A histidine in a loop of the target, an IrrE N-terminal-like domain-containing protein, lay where both chains of the starting antibody Fv met. Around it, the site took in the rest of that loop, a short strand and several helical residues. Every structure and binding outcome described here came from computation, not from experiment.

Target sequence: MTVNICGIPHKVIECEDNFNIDTHFGMIDYAKCEIKINKDLTEQGKKETICHEMVHGILVHLGYEEYSQNEQFVQALGNAIYQGFEIKEN

Starting design: VH: EVQLVESGGGLVQPGGSLRLSCAASGFTLSDYRIHWVRQAPGKGLEWVAYIKASKGETDYADSVKGRFTISADTSKNTAYLQMNSLRAEDTAVYYCARYTLTIEDGRRVLPAYWGQGTLVTVSS VL: DIQMTQSPSSLSASVGDRVTITCRASQDIYYMLAWYQQKPGKAPKLLIYSASILQSGVPSRFSGSGSGTDFTLTISSLQPEDFATYYCQQLFTPSTTFGQGTKVEIK

Computed backbone of the complex, before any changes:
Amino acid sequence: MTVNICGIPHKVIECEDNFNIDTHFGMIDYAKCEIKINKDLTEQGKKETICHEMVHGILVHLGYEEYSQNEQFVQALGNAIYQGFEIKEN
Amino acid sequence: EVQLVESGGGLVQPGGSLRLSCAASGFTLSDYRIHWVRQAPGKGLEWVAYIKASKGETDYADSVKGRFTISADTSKNTAYLQMNSLRAEDTAVYYCARYTLTIEDGRRVLPAYWGQGTLVTVSS
Amino acid sequence: DIQMTQSPSSLSASVGDRVTITCRASQDIYYMLAWYQQKPGKAPKLLIYSASILQSGVPSRFSGSGSGTDFTLTISSLQPEDFATYYCQQLFTPSTTFGQGTKVEIK
């Protein structure tokens, strides 16, 4: 699965390792253009997590890194996007 | 209600052995990473080990590797810490803990559950 | 192992003071950090996770910030019940290591 962030394709990778999936559902890797997500989430949890990581990516690519570092803000915005929008897949 | 209860602490001589228990209720223990964290008197928190029994995964802090073994008995919903070759520096309150992110009402939450601890004293 | 270094190791403050505690990781842990409060004879209590998300039931005077290697816990107006020891914990790896702690004492 691939999603675009500001016109840049990112691979969505479901994984068990590479970060602590007990305490975080996903992570964006800017250098590799990858979104890593916990493979054991429900389908809804995976979609919410992809939205969450896409918000991180959008903010960084637009030059709003300070907002991307505010996880409370990212969580709120990502959840709102998940509830009101569908992910455009490539 | 999620609860974790430690037991098995006590006084032991250097070089001795002791087995701690972490009895879980309100959840299936083997589905979660269960941690042991210790605190020496007047000192800070030190992560010791974890087990995720459903995946067969364990890991240990370097300070206890080769001396401590973490295990679980799923039929008793209990984790164990077998402590061998005990040293004076292993004297501590030992906590078991679970901290795993969940989704509740569409929100991410990190419920952190800790037992009350069990005291291990290693003294000649 | 990821080493977590807290500063200061202790501080004295008065009720109403703004208190700042810092935590530094030996490597990039992104935002994957928690803060705990511990009172004598009690298990640690989670205050903040993911660097900045306030745990349910924790007063709004507590806040967290930072990412990468440098993190801060702030108490905006210290209350009598806030005299305790505070720990950071990295959440980046499953071996969730702790800082050495910061004791906040009444002046």

Numbering ran sequentially along each chain, with no antibody scheme applied. Binder residues are marked HC (heavy chain) or LC (light chain), and unmarked residues, such as that histidine, H24, are the target's. Each round was compared with the parent, meaning the best design up to that point.

Round 1 made the replacement HC R108S in CDR-H3. The arginine had lain against F25, H52 and Q75, formed a salt bridge with E48, and hydrogen-bonded to T49 and H52. Predicted affinity fell steeply, and no reliable binding pose emerged. Serine is short and uncharged, so it probably could neither reach the helical residues nor pair with E48.

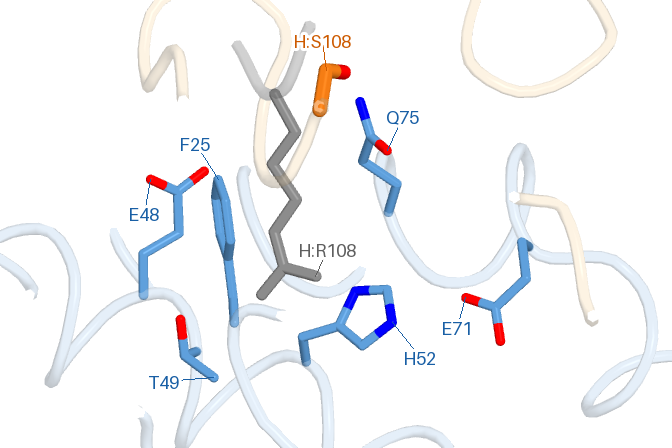
HC R108S near E48, T49 and H52, with the old side chain in gray, the new one in orange and target residues in blue. The close-ups each come from a single predicted structure, whose polar contacts are dashed; the text follows the consensus of the predictions, so the two can differ.

Round 2 combined HC R108G, which removed that same side chain, with LC M32F in CDR-L1, where methionine had touched F19, H24 and M27. The variant ranked far lower and could not be placed on the target with confidence. Losing the arginine may have been enough, so the effect of the rigid phenylalanine ring remained unknown.

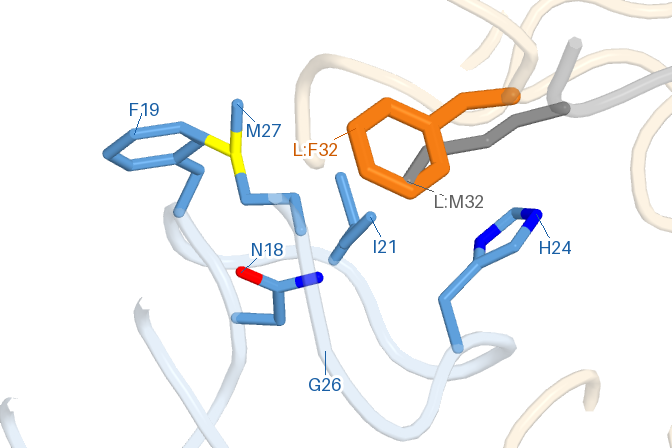
LC M32F among F19, H24 and M27.

In round 3, HC T100I altered a CDR-H3 threonine that rested against D22. The modelled interface deteriorated badly, leaving no dependable pose. Isoleucine keeps the branching but trades a hydroxyl for more hydrocarbon, which may have suited neither the nearby carboxylate nor the shape of the CDR.

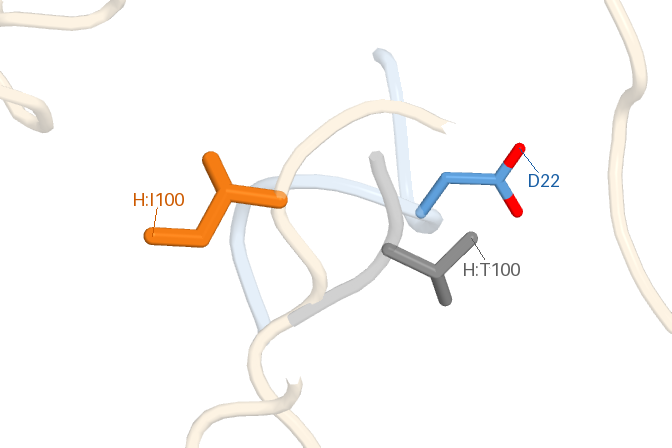
HC T100I beside D22, with the variant laid onto the parent's pose.

Round 4 tested LC F92I in CDR-L3, where the phenylalanine's backbone was hydrogen-bonded to the backbone of N20. The design ranked much lower, and its placement was uncertain. Isoleucine can form the same bond, so that contact did not explain the loss. Perhaps the ring filled space or supported the loop in a way that a branched side chain could not.

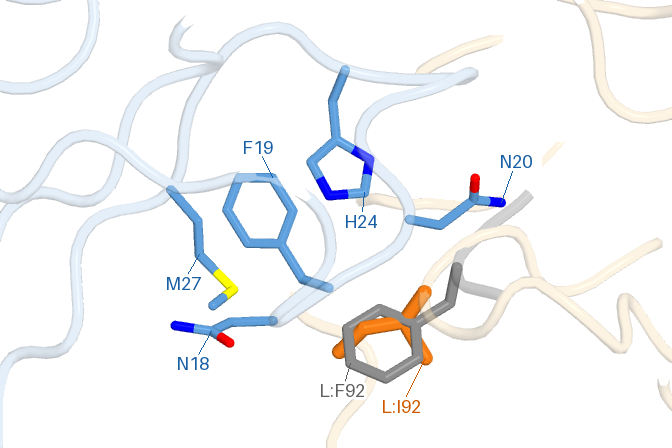
LC F92I near F19, N20 and H24.

Round 5 took HC R108G alone, stripping away the side chain that linked E48, H52 and F25. Predicted affinity again dropped sharply, with no trustworthy pose. This replacement was therefore sufficient for a loss like that of round 2, presumably because glycine offers neither charge nor packing surface.

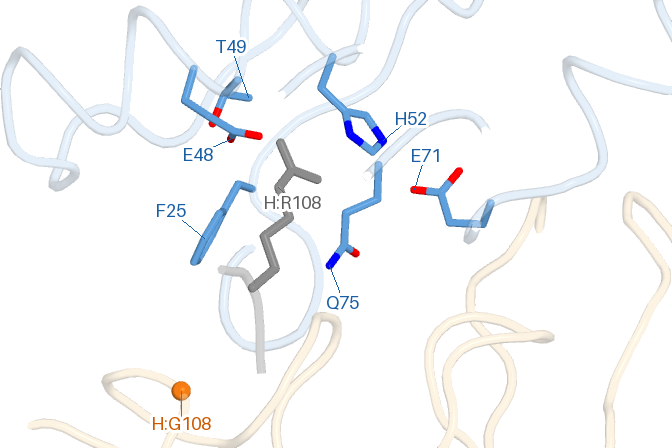
HC R108G near F25, E48 and H52, overlaid on the parent's pose.

Round 6 paired HC R108N, at the salt bridge to E48, with LC I53M in CDR-L2, where isoleucine leaned on E71. The pair ranked far below the parent and gave no convincing complex. Asparagine can donate hydrogen bonds but lacks arginine's length and charge. That made it the likelier cause, although the methionine was never tested alone.

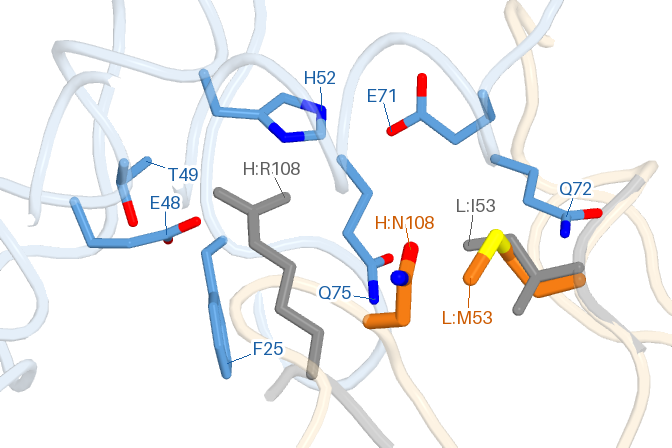
HC R108N and LC I53M with E48, H52, E71 and Q75, superimposed on the parent's pose.

Round 7 introduced HC L101T in CDR-H3. The leucine had covered T23, H24 and F25 while its backbone bonded to that of D22. A large fall in predicted affinity followed, and the model settled on no firm pose. Threonine, shorter and more polar, probably fitted this stretch of loop less well.

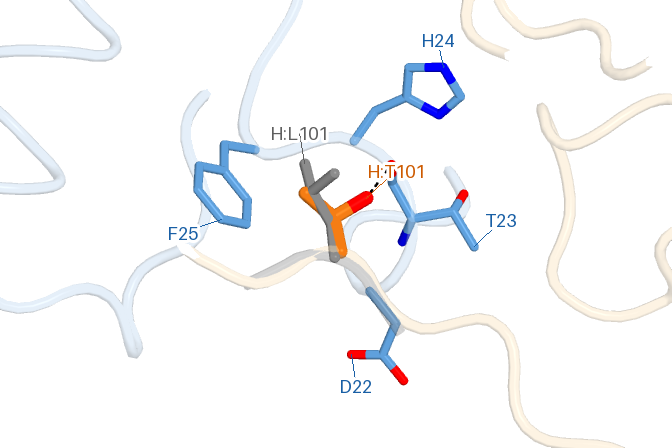
HC L101T beside D22, T23, H24 and F25.

Round 8 changed two CDR-L3 neighbours, with LC L91N and LC F92N. The leucine had packed against T23 and H24 and made backbone hydrogen bonds to N20 and T23, while the phenylalanine's backbone held N20. The modelled interface deteriorated severely, and the binding position became unclear. Two small amides may have left the target loop poorly supported, but their separate effects could not be told apart.

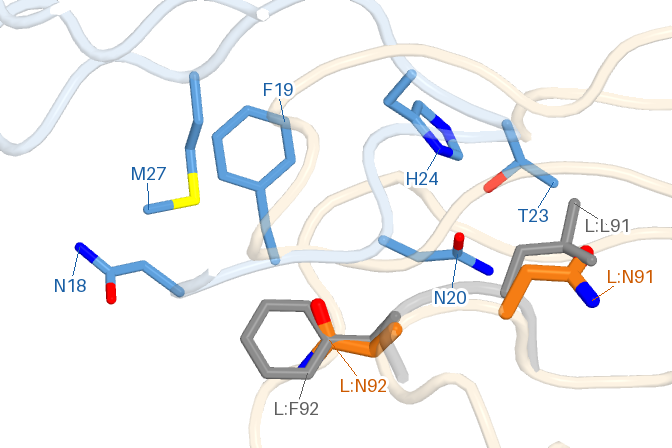
LC L91N and LC F92N near N20, T23 and H24, laid onto the parent's pose.

Round 9 tried HC P111K, at a CDR-H3 proline with no steady contact with the target. Predicted affinity rose, and this design became the parent. The lysine made no lasting contact either, while D22 lost its salt bridge with HC K52 and its packing with HC T100. The contacts thus did not account for the gain. Removing proline may have let CDR-H3 settle differently, or the added positive charge may have suited an acidic site.

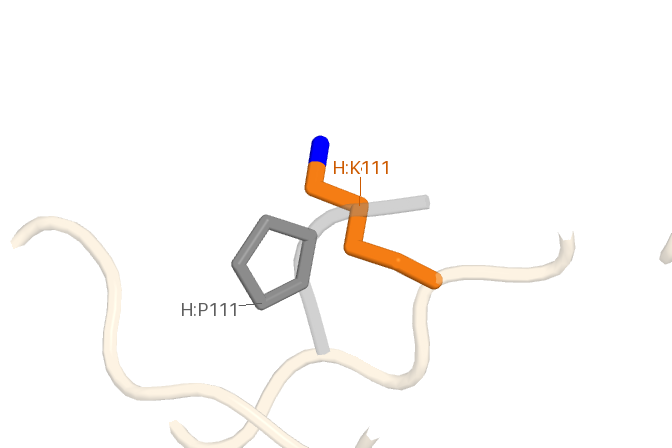
HC P111K, with no target residue close enough to be drawn.

In round 10, LC I53F put an aromatic ring in place of the isoleucine lying against E71. The variant ranked lower, even though the ring touched Q72 and Q75 as well as E71. A bulky, rigid group may have sat awkwardly on this polar helix surface, so wider contact did not mean a better fit.

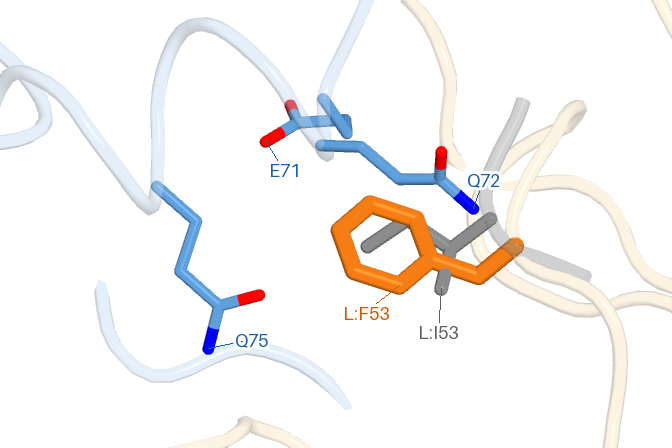
LC I53F against E71, Q72 and Q75.

Round 11 joined HC L101N to HC R108L. The leucine had spanned the loop from D22 to F25, and the arginine had packed against F25, H52 and Q75 while pairing with E48. Predicted affinity fell a long way, and no credible pose remained. Either replacement could have been responsible, since one put a polar group at a packing position and the other removed the charge facing E48.

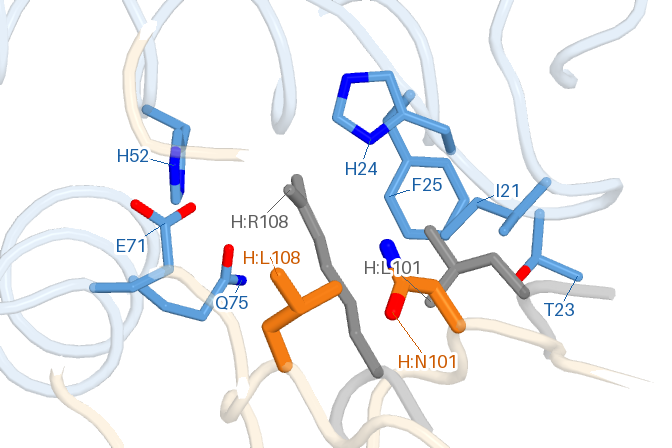
HC L101N and HC R108L near T23, H24, F25 and H52.

Round 12 made HC L101F, enlarging the residue that lay over T23, H24 and F25 and bonded to the D22 backbone. It ranked far lower. Phenylalanine kept those contacts, and HC K52 regained its salt bridge with D22, but LC M32 lost touch with M27 and LC S50 lost its hydrogen bond to H24. The larger ring may have shifted the target loop against the light chain. Taken with round 7, this suggested that size and shape mattered here along with hydrophobicity.

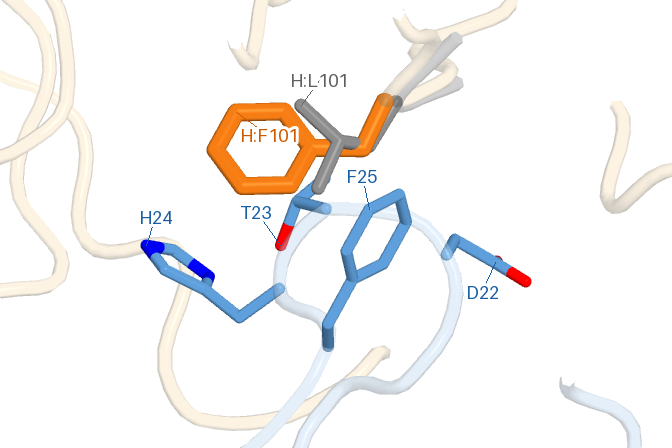
HC L101F against D22, T23, H24 and F25.

Round 13 combined LC I53L with LC L91E. The isoleucine had touched E71, and the leucine had packed against T23 and H24 with a backbone hydrogen bond to N20. The modelled interface improved, and both replacements passed into the new parent. LC L53 reached Q72 as well as E71. LC E91 kept the packing, made its backbone bond to T23 instead, and added a hydrogen bond to H24, while HC R108 recovered its bond to H52. Glutamate may have helped by offering both methylene groups for packing and an acceptor for histidine, but neither replacement was isolated.

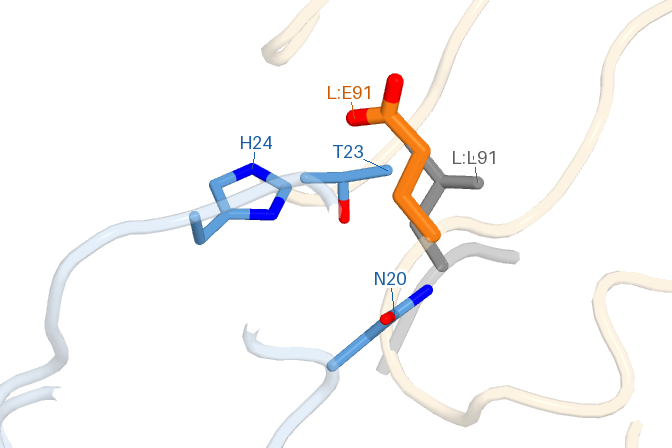
LC L91E beside N20, T23 and H24.

Round 14 tested LC Y31N in CDR-L1, where tyrosine had packed against H24, H56 and E71. This design ranked higher and took over as the parent. Asparagine gave up that packing and hydrogen-bonded to E71. A compact donor probably suited the carboxylate and its polar surroundings better than a large ring did.

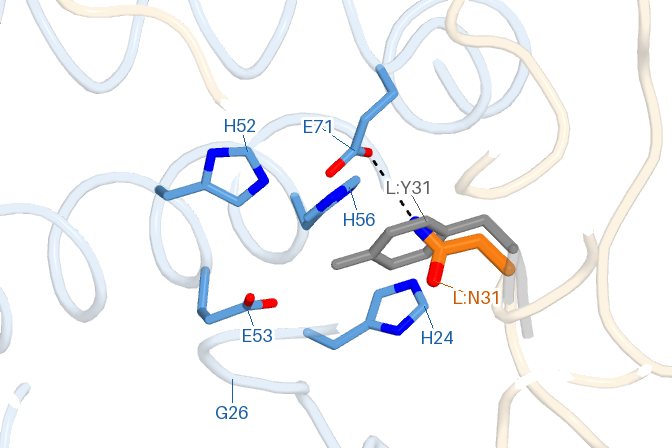
LC Y31N near H24, H56 and E71.

Round 15 placed HC A53P in CDR-H2, at an alanine with no stable target contact. Predicted affinity stayed about level, and the parent was kept. Proline also stayed clear of the target, and the loop apparently tolerated its stiffer backbone.

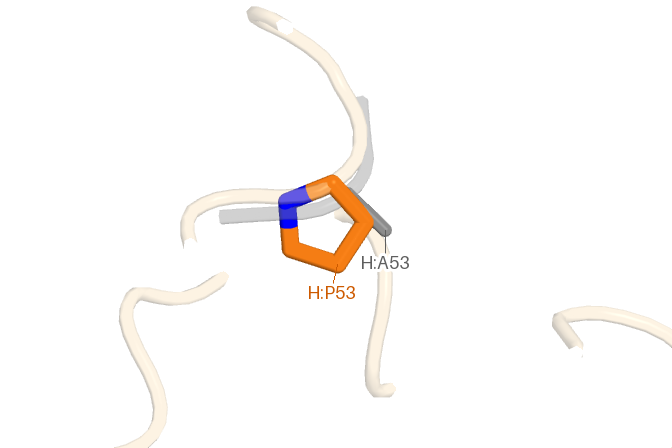
HC A53P, with no target residue near enough to appear.

Round 16 made LC F92P. In this parent, the phenylalanine packed against F19 in addition to its backbone bond with N20. The modelled interface deteriorated drastically, and no pose could be trusted. Proline has no amide hydrogen and restricts the backbone, which could have disturbed the bond to N20. Like isoleucine and asparagine before it, it also lacked the aromatic ring.

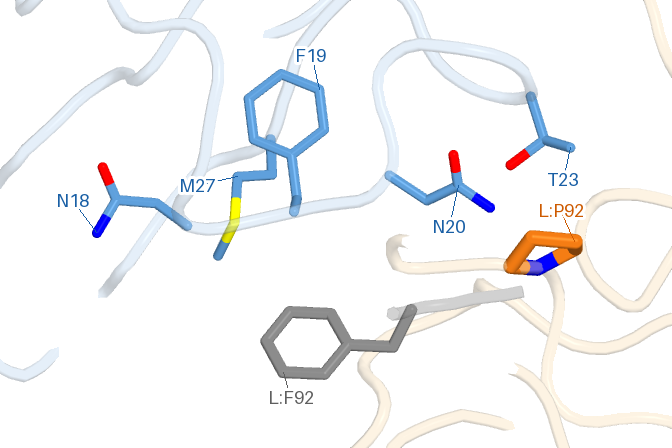
LC F92P near F19 and N20, overlaid on the parent's pose.

In round 17, LC Y30L replaced a CDR-L1 tyrosine that rested on M27. Predicted affinity fell. Leucine still touched M27, but LC M32 and LC F92 both lost their packing with F19. The tyrosine may therefore have helped position its neighbours over this hydrophobic patch.

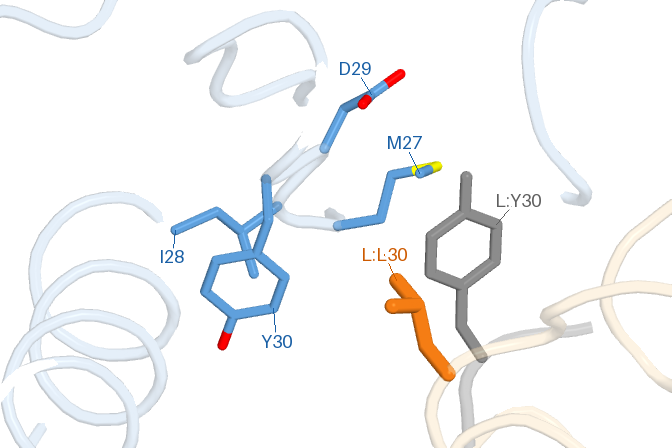
LC Y30L beside M27, I28 and D29.

Round 18 paired HC L101P with HC R108G. The leucine had supplied a backbone bond to D22 and packing from T23 to F25. The arginine had paired with E48, hydrogen-bonded to H52 and packed against F25, H52 and Q75. The variant ranked far lower. Proline lay along the loop from D22 to F25 but lost the backbone bond, and glycine retained only the arginine's backbone hydrogen bond to Q75. Both losses plausibly contributed, though round 5 suggested that the glycine could have sufficed.

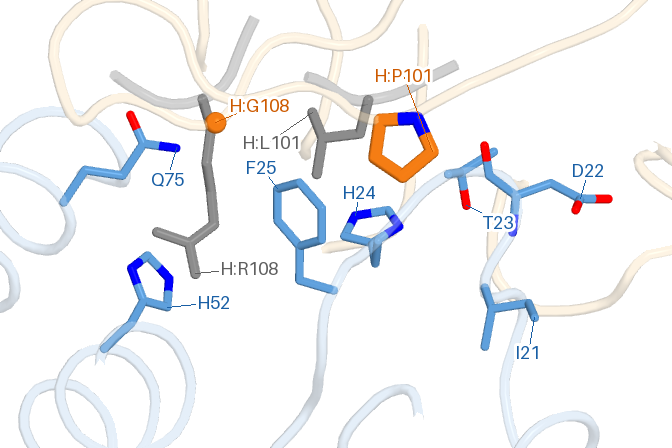
HC L101P and HC R108G with D22, H24, F25, H52 and Q75.

The best design overall came from round 14 and carried HC P111K, LC Y31N, LC I53L and LC L91E. It ranked far higher than the starting design, and its interface was predicted with confidence.

Final design: VH: EVQLVESGGGLVQPGGSLRLSCAASGFTLSDYRIHWVRQAPGKGLEWVAYIKASKGETDYADSVKGRFTISADTSKNTAYLQMNSLRAEDTAVYYCARYTLTIEDGRRVLKAYWGQGTLVTVSS VL: DIQMTQSPSSLSASVGDRVTITCRASQDIYNMLAWYQQKPGKAPKLLIYSASLLQSGVPSRFSGSGSGTDFTLTISSLQPEDFATYYCQQEFTPSTTFGQGTKVEIK

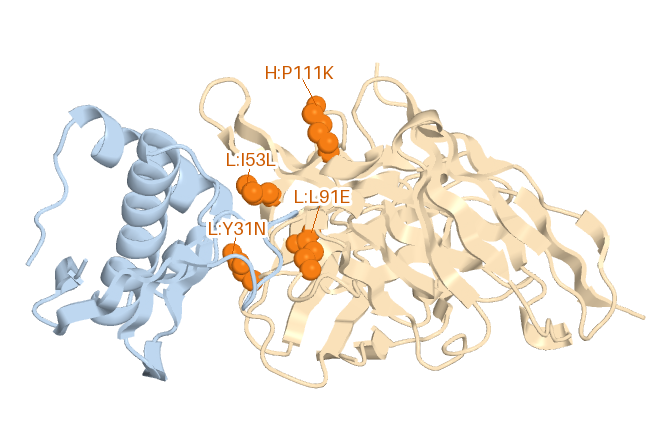
The whole final complex, with the target in pale blue, the binder in pale orange and the side chains that differ from the start as orange spheres.

For this target, the predictions favored a binder that held the loop from F19 to F25 between both chains and reached the helices with a long, positive side chain. HC R108 supplied that reach to E48 and H52, and every variant lacking it ranked far lower. HC L101 was best left as a medium-sized aliphatic residue over T23, H24 and F25, with its backbone free to bond to D22. The F19 and M27 patch favored aromatic residues at LC Y30 and LC F92, with LC M32 packed alongside. In the final model, HC R33 and HC K55 also paired with D22 and E16, though neither was varied.

Facing E71, the predictions preferred a small hydrogen-bond donor, LC N31. They also favored LC L53 and LC E91 as a pair, although the glutamate's hydrogen bond to H24 did not persist in the final model. HC K111 helped without steadily touching the target. The choices to avoid were a shorter or uncharged residue at HC 108, a smaller polar or bulkier aromatic one at HC 101, isoleucine at HC 100, loss of the ring at LC 30 or LC 92, and large rings against E71.